# Editing a nanobody against phosphoglycerate mutase

The target was phosphoglycerate mutase from Eurotiomycetes.

Target sequence: MNRKVHLVRHAEGLHNLRDDPTIPDAPLSERGFDLAEDLGRRFIHDNSDSVGAMLVSPLRRAIQTSLAAFPRVLGAAHYPVNSGRGVRTGGVTLLLDPDLQEISSLACNVGSPPRELLEEFPEMGAQIGGLPSRWFEKTGLWSPARAAVAQRKIRILQRLWDVSEELQSSPDGREDIVVVTHEGIILVLVPDAEVPMGAYRTFTLVKAGTEIVLR

Starting nanobody, numbered sequentially along the chain: QVQLVETGGGLVQAGGSLRLSCAASGNTPDIAMMGWYRQAPGKQRELVAAITSDGISVYADSVQGRFTISRDNAKNAVYLQMNSLTPEDTAVYFCNAWVLPRSPVGRQETYWGQGTQVTVSS

In silico complex, binder last:
Amino acid sequence: MNRKVHLVRHAEGLHNLRDDPTIPDAPLSERGFDLAEDLGRRFIHDNSDSVGAMLVSPLRRAIQTSLAAFPRVLGAAHYPVNSGRGVRTGGVTLLLDPDLQEISSLACNVGSPPRELLEEFPEMGAQIGGLPSRWFEKTGLWSPARAAVAQRKIRILQRLWDVSEELQSSPDGREDIVVVTHEGIILVLVPDAEVPMGAYRTFTLVKAGTEIVLR
Amino acid sequence: QVQLVETGGGLVQAGGSLRLSCAASGNTPDIAMMGWYRQAPGKQRELVAAITSDGISVYADSVQGRFTISRDNAKNAVYLQMNSLTPEDTAVYFCNAWVLPRSPVGRQETYWGQGTQVTVSS
């Protein structure tokens, strides 16, 4: 079984461009949007129509990267009516996953409350309404503490396995998972993985006994 | 399968008010978001207002402060109170509903009503 997971690192954020981590929930730079669009073109060229699921950090720059890169993957309902963007039939649903948010408590890595996200992404109200109300507070499940991050890794990998299992029974045969996240989380999932901003790497999801890994 | 039925449209004088209602019927799963779009003749359909099941709402800039969206989750109904109407508000108003897939691999489903005419005369 081919269980491909494409780990995508968000494109350039304003905090990267300005070297300013105090920008709260930093959005993409203008160059970041261009990089995300280029990422999408390369992704489709290399992977055709293989994606069946997409899990995305709820930080603004990850959502922005996903929408800019993947209009040929995501359903049209993720985009403004009449934009001409998005897949009209059978498009993938963008799912927000707080476990995929960046680790640190720097302002640029602290997410926005649901009302602010809904104002920026009104077409994603269903996904935003499903977020835990305090997901962005860097406490509890999403604390930057080492023990909490270790548990996030376990939850993320189990979720990817469960999604992969459901994709095996999908009638359309699209079995790949795209994960749009951040450098810190990528290194937690795959130590030593080098993924530039606005780029991705493809891994295979493997289960040995109870252990799930990306290889 | 969800069917959306709009009511409450009609003819009103500028400065007046109308209240639109939309109820979901049929086999109605949990509806994560409901909203209103409008389309004037010769123009593109645009978002007017939307509201999540948790009560978080957004509004188009052109209606902010004049329109209020509300929702009754038990009835799967959404309402749009439209005050201080102007002729520029004349359009067909469409109810919209989003159903979240039960599975991460599911495809999203959206539903539209057939629309109700609102005409604001000067």
């Amino acid at each position: 079984m081919n269980r491909k997971v494409h780990l995508v690192r968000h494109a350039e954020g304003l905090h990267n461009l300005r070297d300013d981590p105090t920008i709260p929930d930093a959005p993409l730079s203008e160059r970041g949007f261009d990089l995300a669009e280029d990422l999408g073109r390369r992704f489709i060229h290399d992977n055709s129509d293989s994606v069946g699921a997409m899990l995305v950090s709820p930080l603004r720059r990850a959502i922005q990267t996903s929408l800019a890169a993947f209009p040929r993957v995501l359903g049209a309902a993720h985009y403004p009516v009449n934009s001409g963007r998005g897949v009209r039939t059978g498009g993938v649903t963008l799912l927000l996953d707080p476990d995929l948010q960046e680790i640190s408590s720097l302002a640029c890595n602290v997410g926005s409350p649901p009302r602010e996200l809904l104002e920026e992404f009104p077409e994603m109200g269903a996904q935003i309404g499903g977020l835990p109300s305090r997901w962005f507070e860097k406490t509890g499940l999403w604390s930057p503490a080492r023990a909490a991050v270790a548990q996030r890794k376990i939850r993320i990998l189990q979720r990817l396995w469960d999604v992969s299992e459901e994709l095996q029974s999908s009638p359309d045969g699209r079995e790949d998972i795209v994960v749009v996240t951040h450098e810190g989380i990528i290194l937690v999932l795959v130590p030593d993985a080098e993924v530039p901003m606005g780029a991705y790497r493809t891994f295979t999801l493997v289960k040995a006994g109870t252990e799930i890994v990306l290889r | 399968q969800v069917q959306l039925v709009e009511t409450g449209g009609g003819l009103v004088q500028a400065g007046g008010s109308l209240r639109l209602s939309c109820a979901a019927s049929g086999n109605t799963p949990d509806i994560a978001m409901m909203g209103w779009y409008r389309q004037a003749p010769g123009k593109q359909r645009e978002l007017v207002a939307a509201i999540t099941s948790d009560g978080i709402s957004v509004y188009a800039d052109s209606v902010q402060g004049r329109f209020t969206i509300s929702r009754d989750n038990a009835k799967n109904a959404v309402y749009l109170q439209m005050n201080s109407l102007t002729p520029e508000d004349t359009a067909v108003y469409f109810c919209n509903a989003w159903v979240l897939p039960r599975s991460p691999v599911g495809r999203q489903e959206t539903y539209w009503g057939q629309g109700t005419q609102v005409t604001v005369s000067s």

All structures and binding effects described here were predicted by computer, not measured.

## The CDR3 loop

The first trial made the edit G106L in the binder's CDR3, where glycine formed a backbone hydrogen bond with target T93. The predicted result was a loss of binding, so the starting sequence remained the working design. Leucine kept the bond, but its side chain found no partner. It may have constrained the loop unfavorably while offering nothing in return.

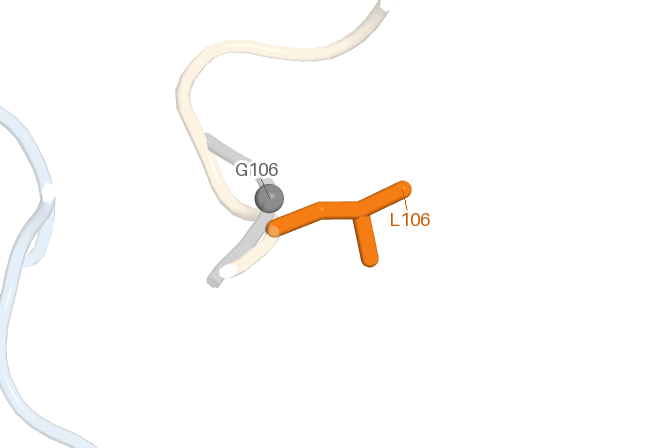
G106L, with no target residue near enough to draw; close-ups show old side chains in gray, new ones in orange and target residues in blue. The close-ups each come from a single predicted structure, whose polar contacts are dashed; a bond that most other predictions lack is treated as absent in the text.

Next came D54Q/L100I. Binder D54, in CDR2, grazed target G129, while L100 rested against target A126. This variant was predicted to perform worse than the working design. Q54 stayed peripheral, and I100 reached target T93 as well as A126, so the contacts did not explain the decline.

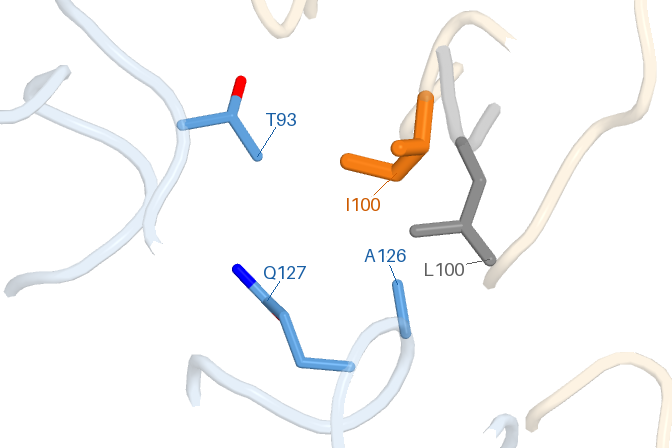
L100I beside target T93, A126 and Q127.

W98Q replaced a CDR3 tryptophan that lay against target A77. With this edit, the modelled binder held the target far more firmly, and it became the working design. Glutamine itself only brushed target A126, but binder M33, T52 and L100 gained contacts with target A126, G129 and Q127, respectively. Removing the bulky ring probably let the neighboring loops settle against this helix.

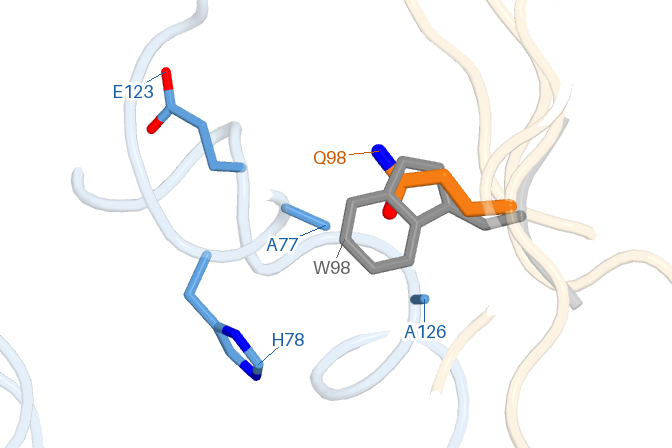
W98Q among target A77, H78, E123 and A126.

## CDR2 and the tip of CDR3

In V58I/V105E, binder V58 had touched target L118, and V105 had lain against target E166 and L167. Binding was predicted to weaken, and the pair was dropped. I58 extended to target E119 and P122, but E105 gave up the valine's packing and put a negative charge near E166. Repulsion was a plausible cause, though the edits were not separated.

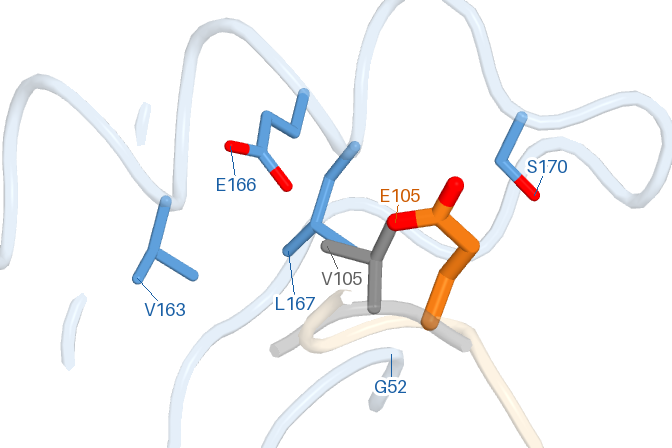
V105E near target G52, V163, E166, L167 and S170.

L100P/S103Q altered the binder leucine that now touched target A126 and Q127, and the serine that hydrogen-bonded to target E166. The variant was computed to fall short of the working design. Both replacements made only glancing contact. Proline has less reach than leucine, and glutamine may have been too long to reproduce the serine's bond.

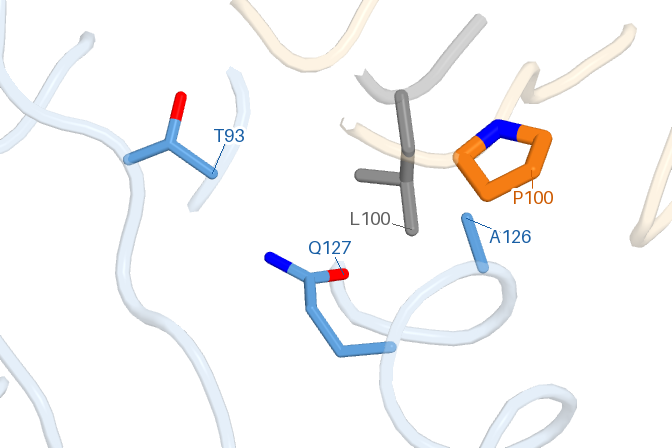
L100P with target T93, A126 and Q127.

The following trial combined I56W/V58M/S103N/V105Y. Binder I56 had contacted target R115 and L118, V58 had met L118, S103 had bonded to E166, and V105 had touched E166 and L167. With these edits, the predicted hold was much weaker. W56 shifted to target P114, M58 stayed on L118, and Y105 spread to S170 and P171. Meanwhile N103 lost the hydrogen bond, and binder R107 lost its bond to the backbone of target G52. The larger side chains may have displaced useful polar contacts.

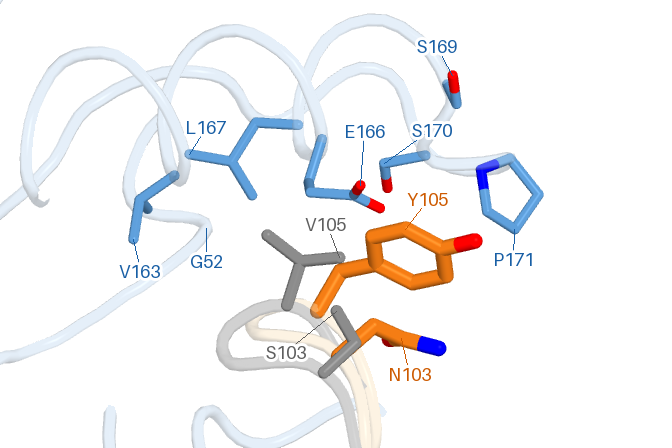
V105Y and S103N near target G52, V163, E166, L167, S169, S170 and P171.

S103G, made alone, removed the binder side chain that bonded to target E166. The expected result was a loss of binding. Glycine scarcely reached E166, and binder R107 again let go of target G52. This single edit suggested that serine helped to position the loop tip, through its hydroxyl or by being less flexible than glycine.

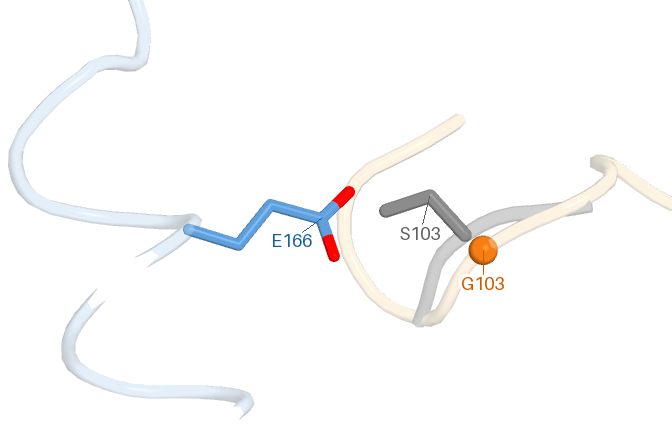
S103G beside target E166.

S57T/L100P/P104G/G106R involved both loops. Binder S57 had skimmed target L118, L100 had touched A126 and Q127, P104 had rested on V163, and G106 had bonded to T93. The variant was predicted to perform far worse than the working design. All the new residues made only marginal contact, and the backbone bond from position 106 disappeared. Changing where glycine and proline sat probably distorted CDR3, since these residues strongly influence backbone shape.

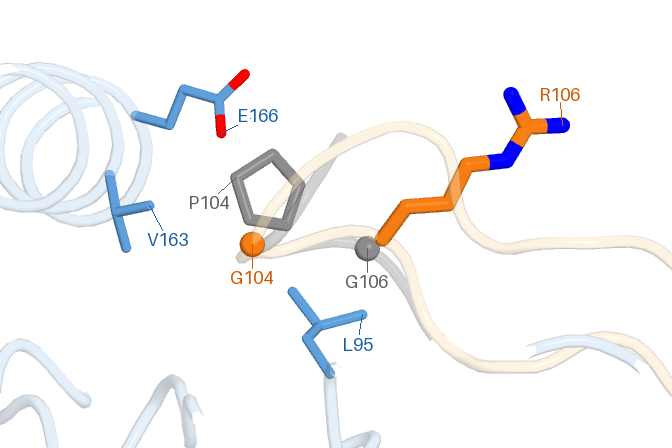
P104G and G106R with target L95, V163 and E166.

T52Y/V58M changed CDR2 alone, where binder T52 lay against target G129 and V58 against L118. With this pair, the modelled binder held the target much less firmly. Y52 moved to target L118 and G125, and M58 added E119, while the binder's framework residues Q44 and R45 lost contacts with target N82. A helix surface rich in glycine allows a close approach, which a tyrosine ring may have obstructed, although the methionine could also have contributed.

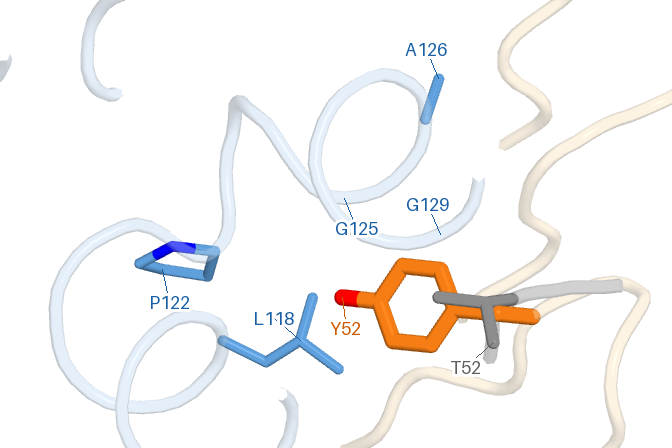
T52Y among target L118, P122, G125, A126 and G129.

L100M/S103E/G106Q/R107K included an arginine with extensive contacts. Binder R107 had hydrogen-bonded to the backbone of target G52, G90 and G91 and formed a salt bridge with D172. Binder L100, S103 and G106 had their earlier partners, target A126 and Q127, E166, and T93, respectively. The prediction was a large loss of binding. Q106 kept its backbone bond, but M100 lost Q127, E103 faced the like charge of E166, and K107 merely touched G90. Lysine preserves arginine's charge but lacks its broad hydrogen-bonding group, which may have accounted for part of the loss.

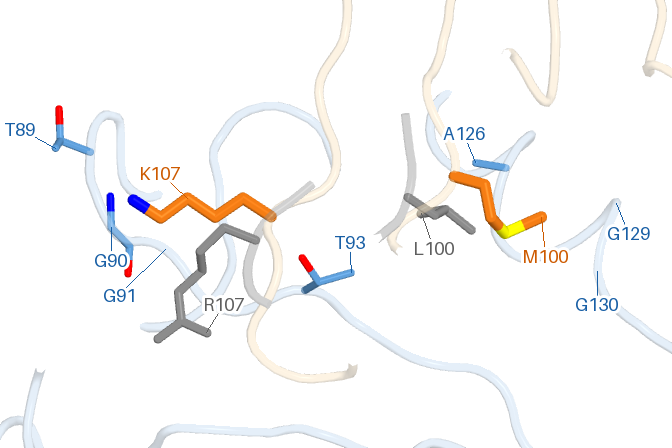
R107K and L100M near target T89, G90, G91, T93, A126, G129 and G130.

## Around target R115 and L95

In D54N/S57D/V58A/G106P, binder D54 and S57 had only brushed target G129 and L118, V58 had packed against L118, and G106 had bonded to T93. This variant was predicted to outperform the working design, and all four edits were carried forward. N54 hydrogen-bonded to the backbone of G129, while D57 made both a salt bridge and a backbone hydrogen bond with target R115. A58 touched L118 and E119, and P106 met target L95. Binder Q98 also bonded to the backbone of target P122 and E123. Complementary charge and a stiffer CDR3 could both have helped, but no edit could be credited alone.

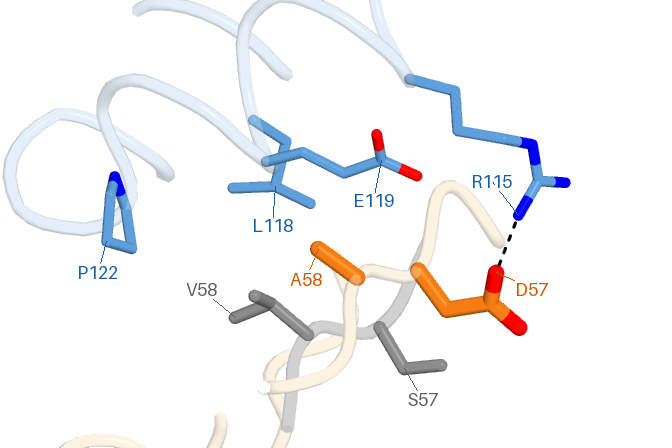
V58A and S57D with target R115, L118, E119 and P122.

D57P/P106Q replaced the binder aspartate paired with target R115 and the proline resting on L95. With these edits, the computed hold was far weaker. P57, which has neither a charge nor a backbone NH, lost both interactions with R115. Q106 made a backbone bond to target T93 but left L95. The decline supported the value of the earlier contacts without showing which mattered more.

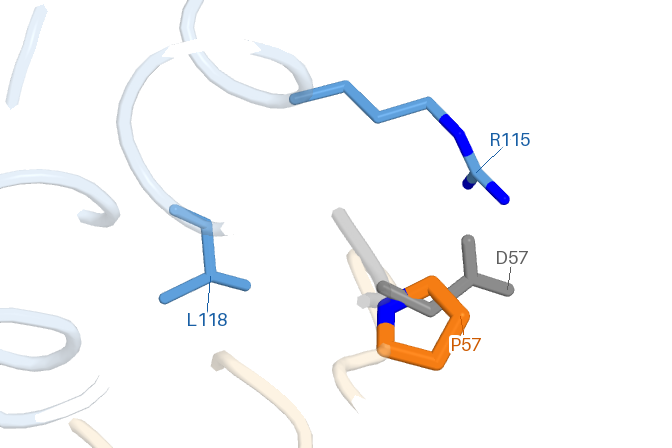
D57P beside target R115 and L118.

## The helices around target G125 and L167

M33A/V105I paired a CDR1 edit with one in CDR3. Binder M33 had touched target G125, and V105 had lain against V163, E166 and L167. The predicted result was an improvement in binding, and this became the working design. Both replacements kept the same partners, while binder A50 gained contact with target L118. Alanine may have permitted a closer approach and isoleucine a fuller hydrophobic fit, though the contacts did not distinguish these possibilities.

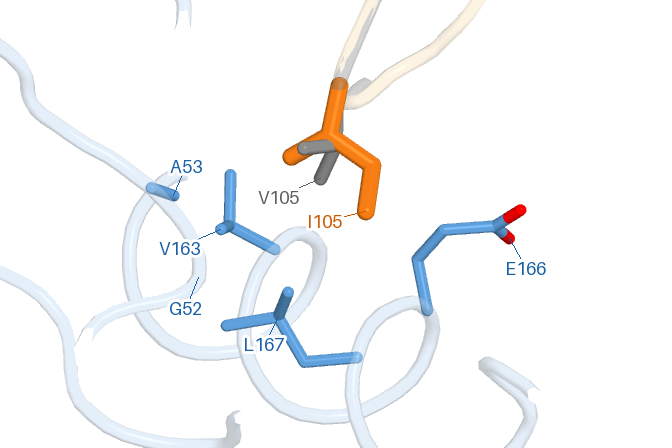
V105I near target G52, A53, V163, E166 and L167.

A58W enlarged the binder residue facing target L118 and E119. The variant was predicted to perform about on par with the working design, so alanine stayed. Tryptophan added target P122, but binder N54 and Q98 lost hydrogen bonds to G129 and P122. Gains and losses apparently balanced, suggesting that size alone did not explain the earlier results at position 58.

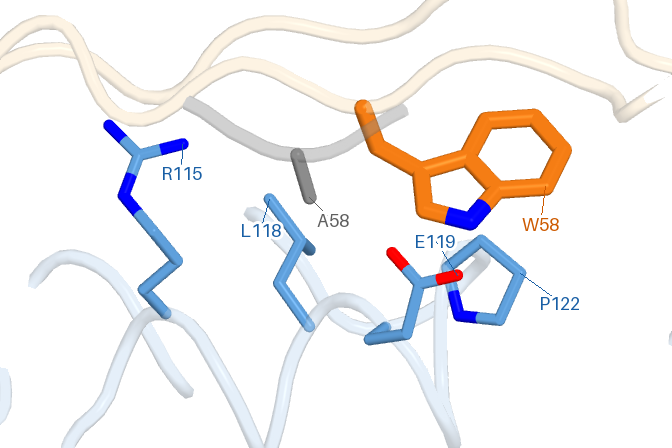
A58W with target R115, L118, E119 and P122.

I105R/Q108R introduced positive charges into CDR3. Binder I105 had packed against target V163, E166 and L167, and Q108 had hydrogen-bonded to T93 and E123. With this pair, the modelled binder held the target much less firmly and shifted its pose. R105 touched target S170 instead, R108 found no stable partner, and binder L100 and P106 lost contacts too. The long, charged side chains probably could not replace the packing and hydrogen bonds that seated the loop.

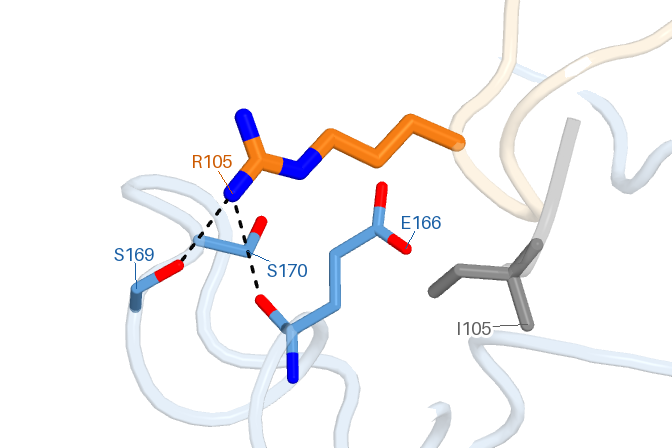
I105R near target E166, S169 and S170, with the old binder laid onto the new pose.

## What the target favors

The best design carried M33A/D54N/S57D/V58A/W98Q/V105I/G106P. It was predicted to bind far better than the starting nanobody, and its interface was modelled with confidence.

Final sequence: QVQLVETGGGLVQAGGSLRLSCAASGNTPDIAAMGWYRQAPGKQRELVAAITSNGIDAYADSVQGRFTISRDNAKNAVYLQMNSLTPEDTAVYFCNAQVLPRSPIPRQETYWGQGTQVTVSS

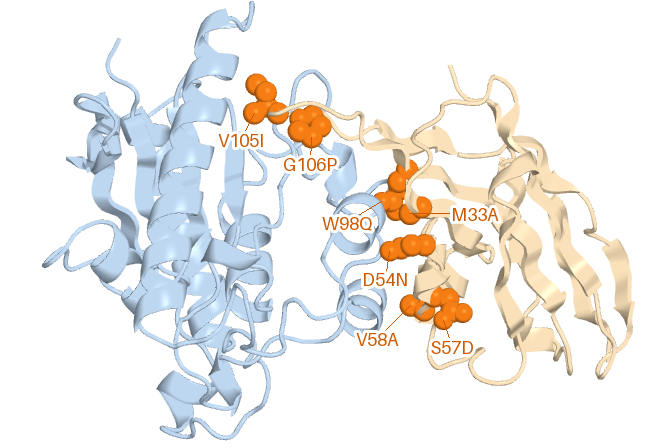
The whole final complex, with the target in pale blue, the binder in pale orange and side chains that differ from the start as orange spheres.

The predictions favored a close fit along target P122 to G129. The clearest evidence was for glutamine over tryptophan at binder position 98, where it ultimately hydrogen-bonded to the backbone of target P122, G125 and A126. Around it, the best design used small side chains at 33 and 52, asparagine at 54 and leucine at 100. Beside target R115, it used isoleucine at 56 and an acidic residue at 57, while position 58 accepted alanine or tryptophan.

At the CDR3 tip, the predictions favored a branched hydrophobic residue at 105 against target V163 and L167, flanked by prolines at 104 and 106, with R107 and Q108 bonding to target G52 and T93. Serine remained the choice at 103, although its bond to E166 was absent from the final model.

Variants fared poorly when they put acidic residues near target E166, a large ring at binder 52 or 56, proline at 57 or 100, charge at 105, or a long side chain at 106. Most of these preferences came from combined edits and were therefore less certain than those from single substitutions.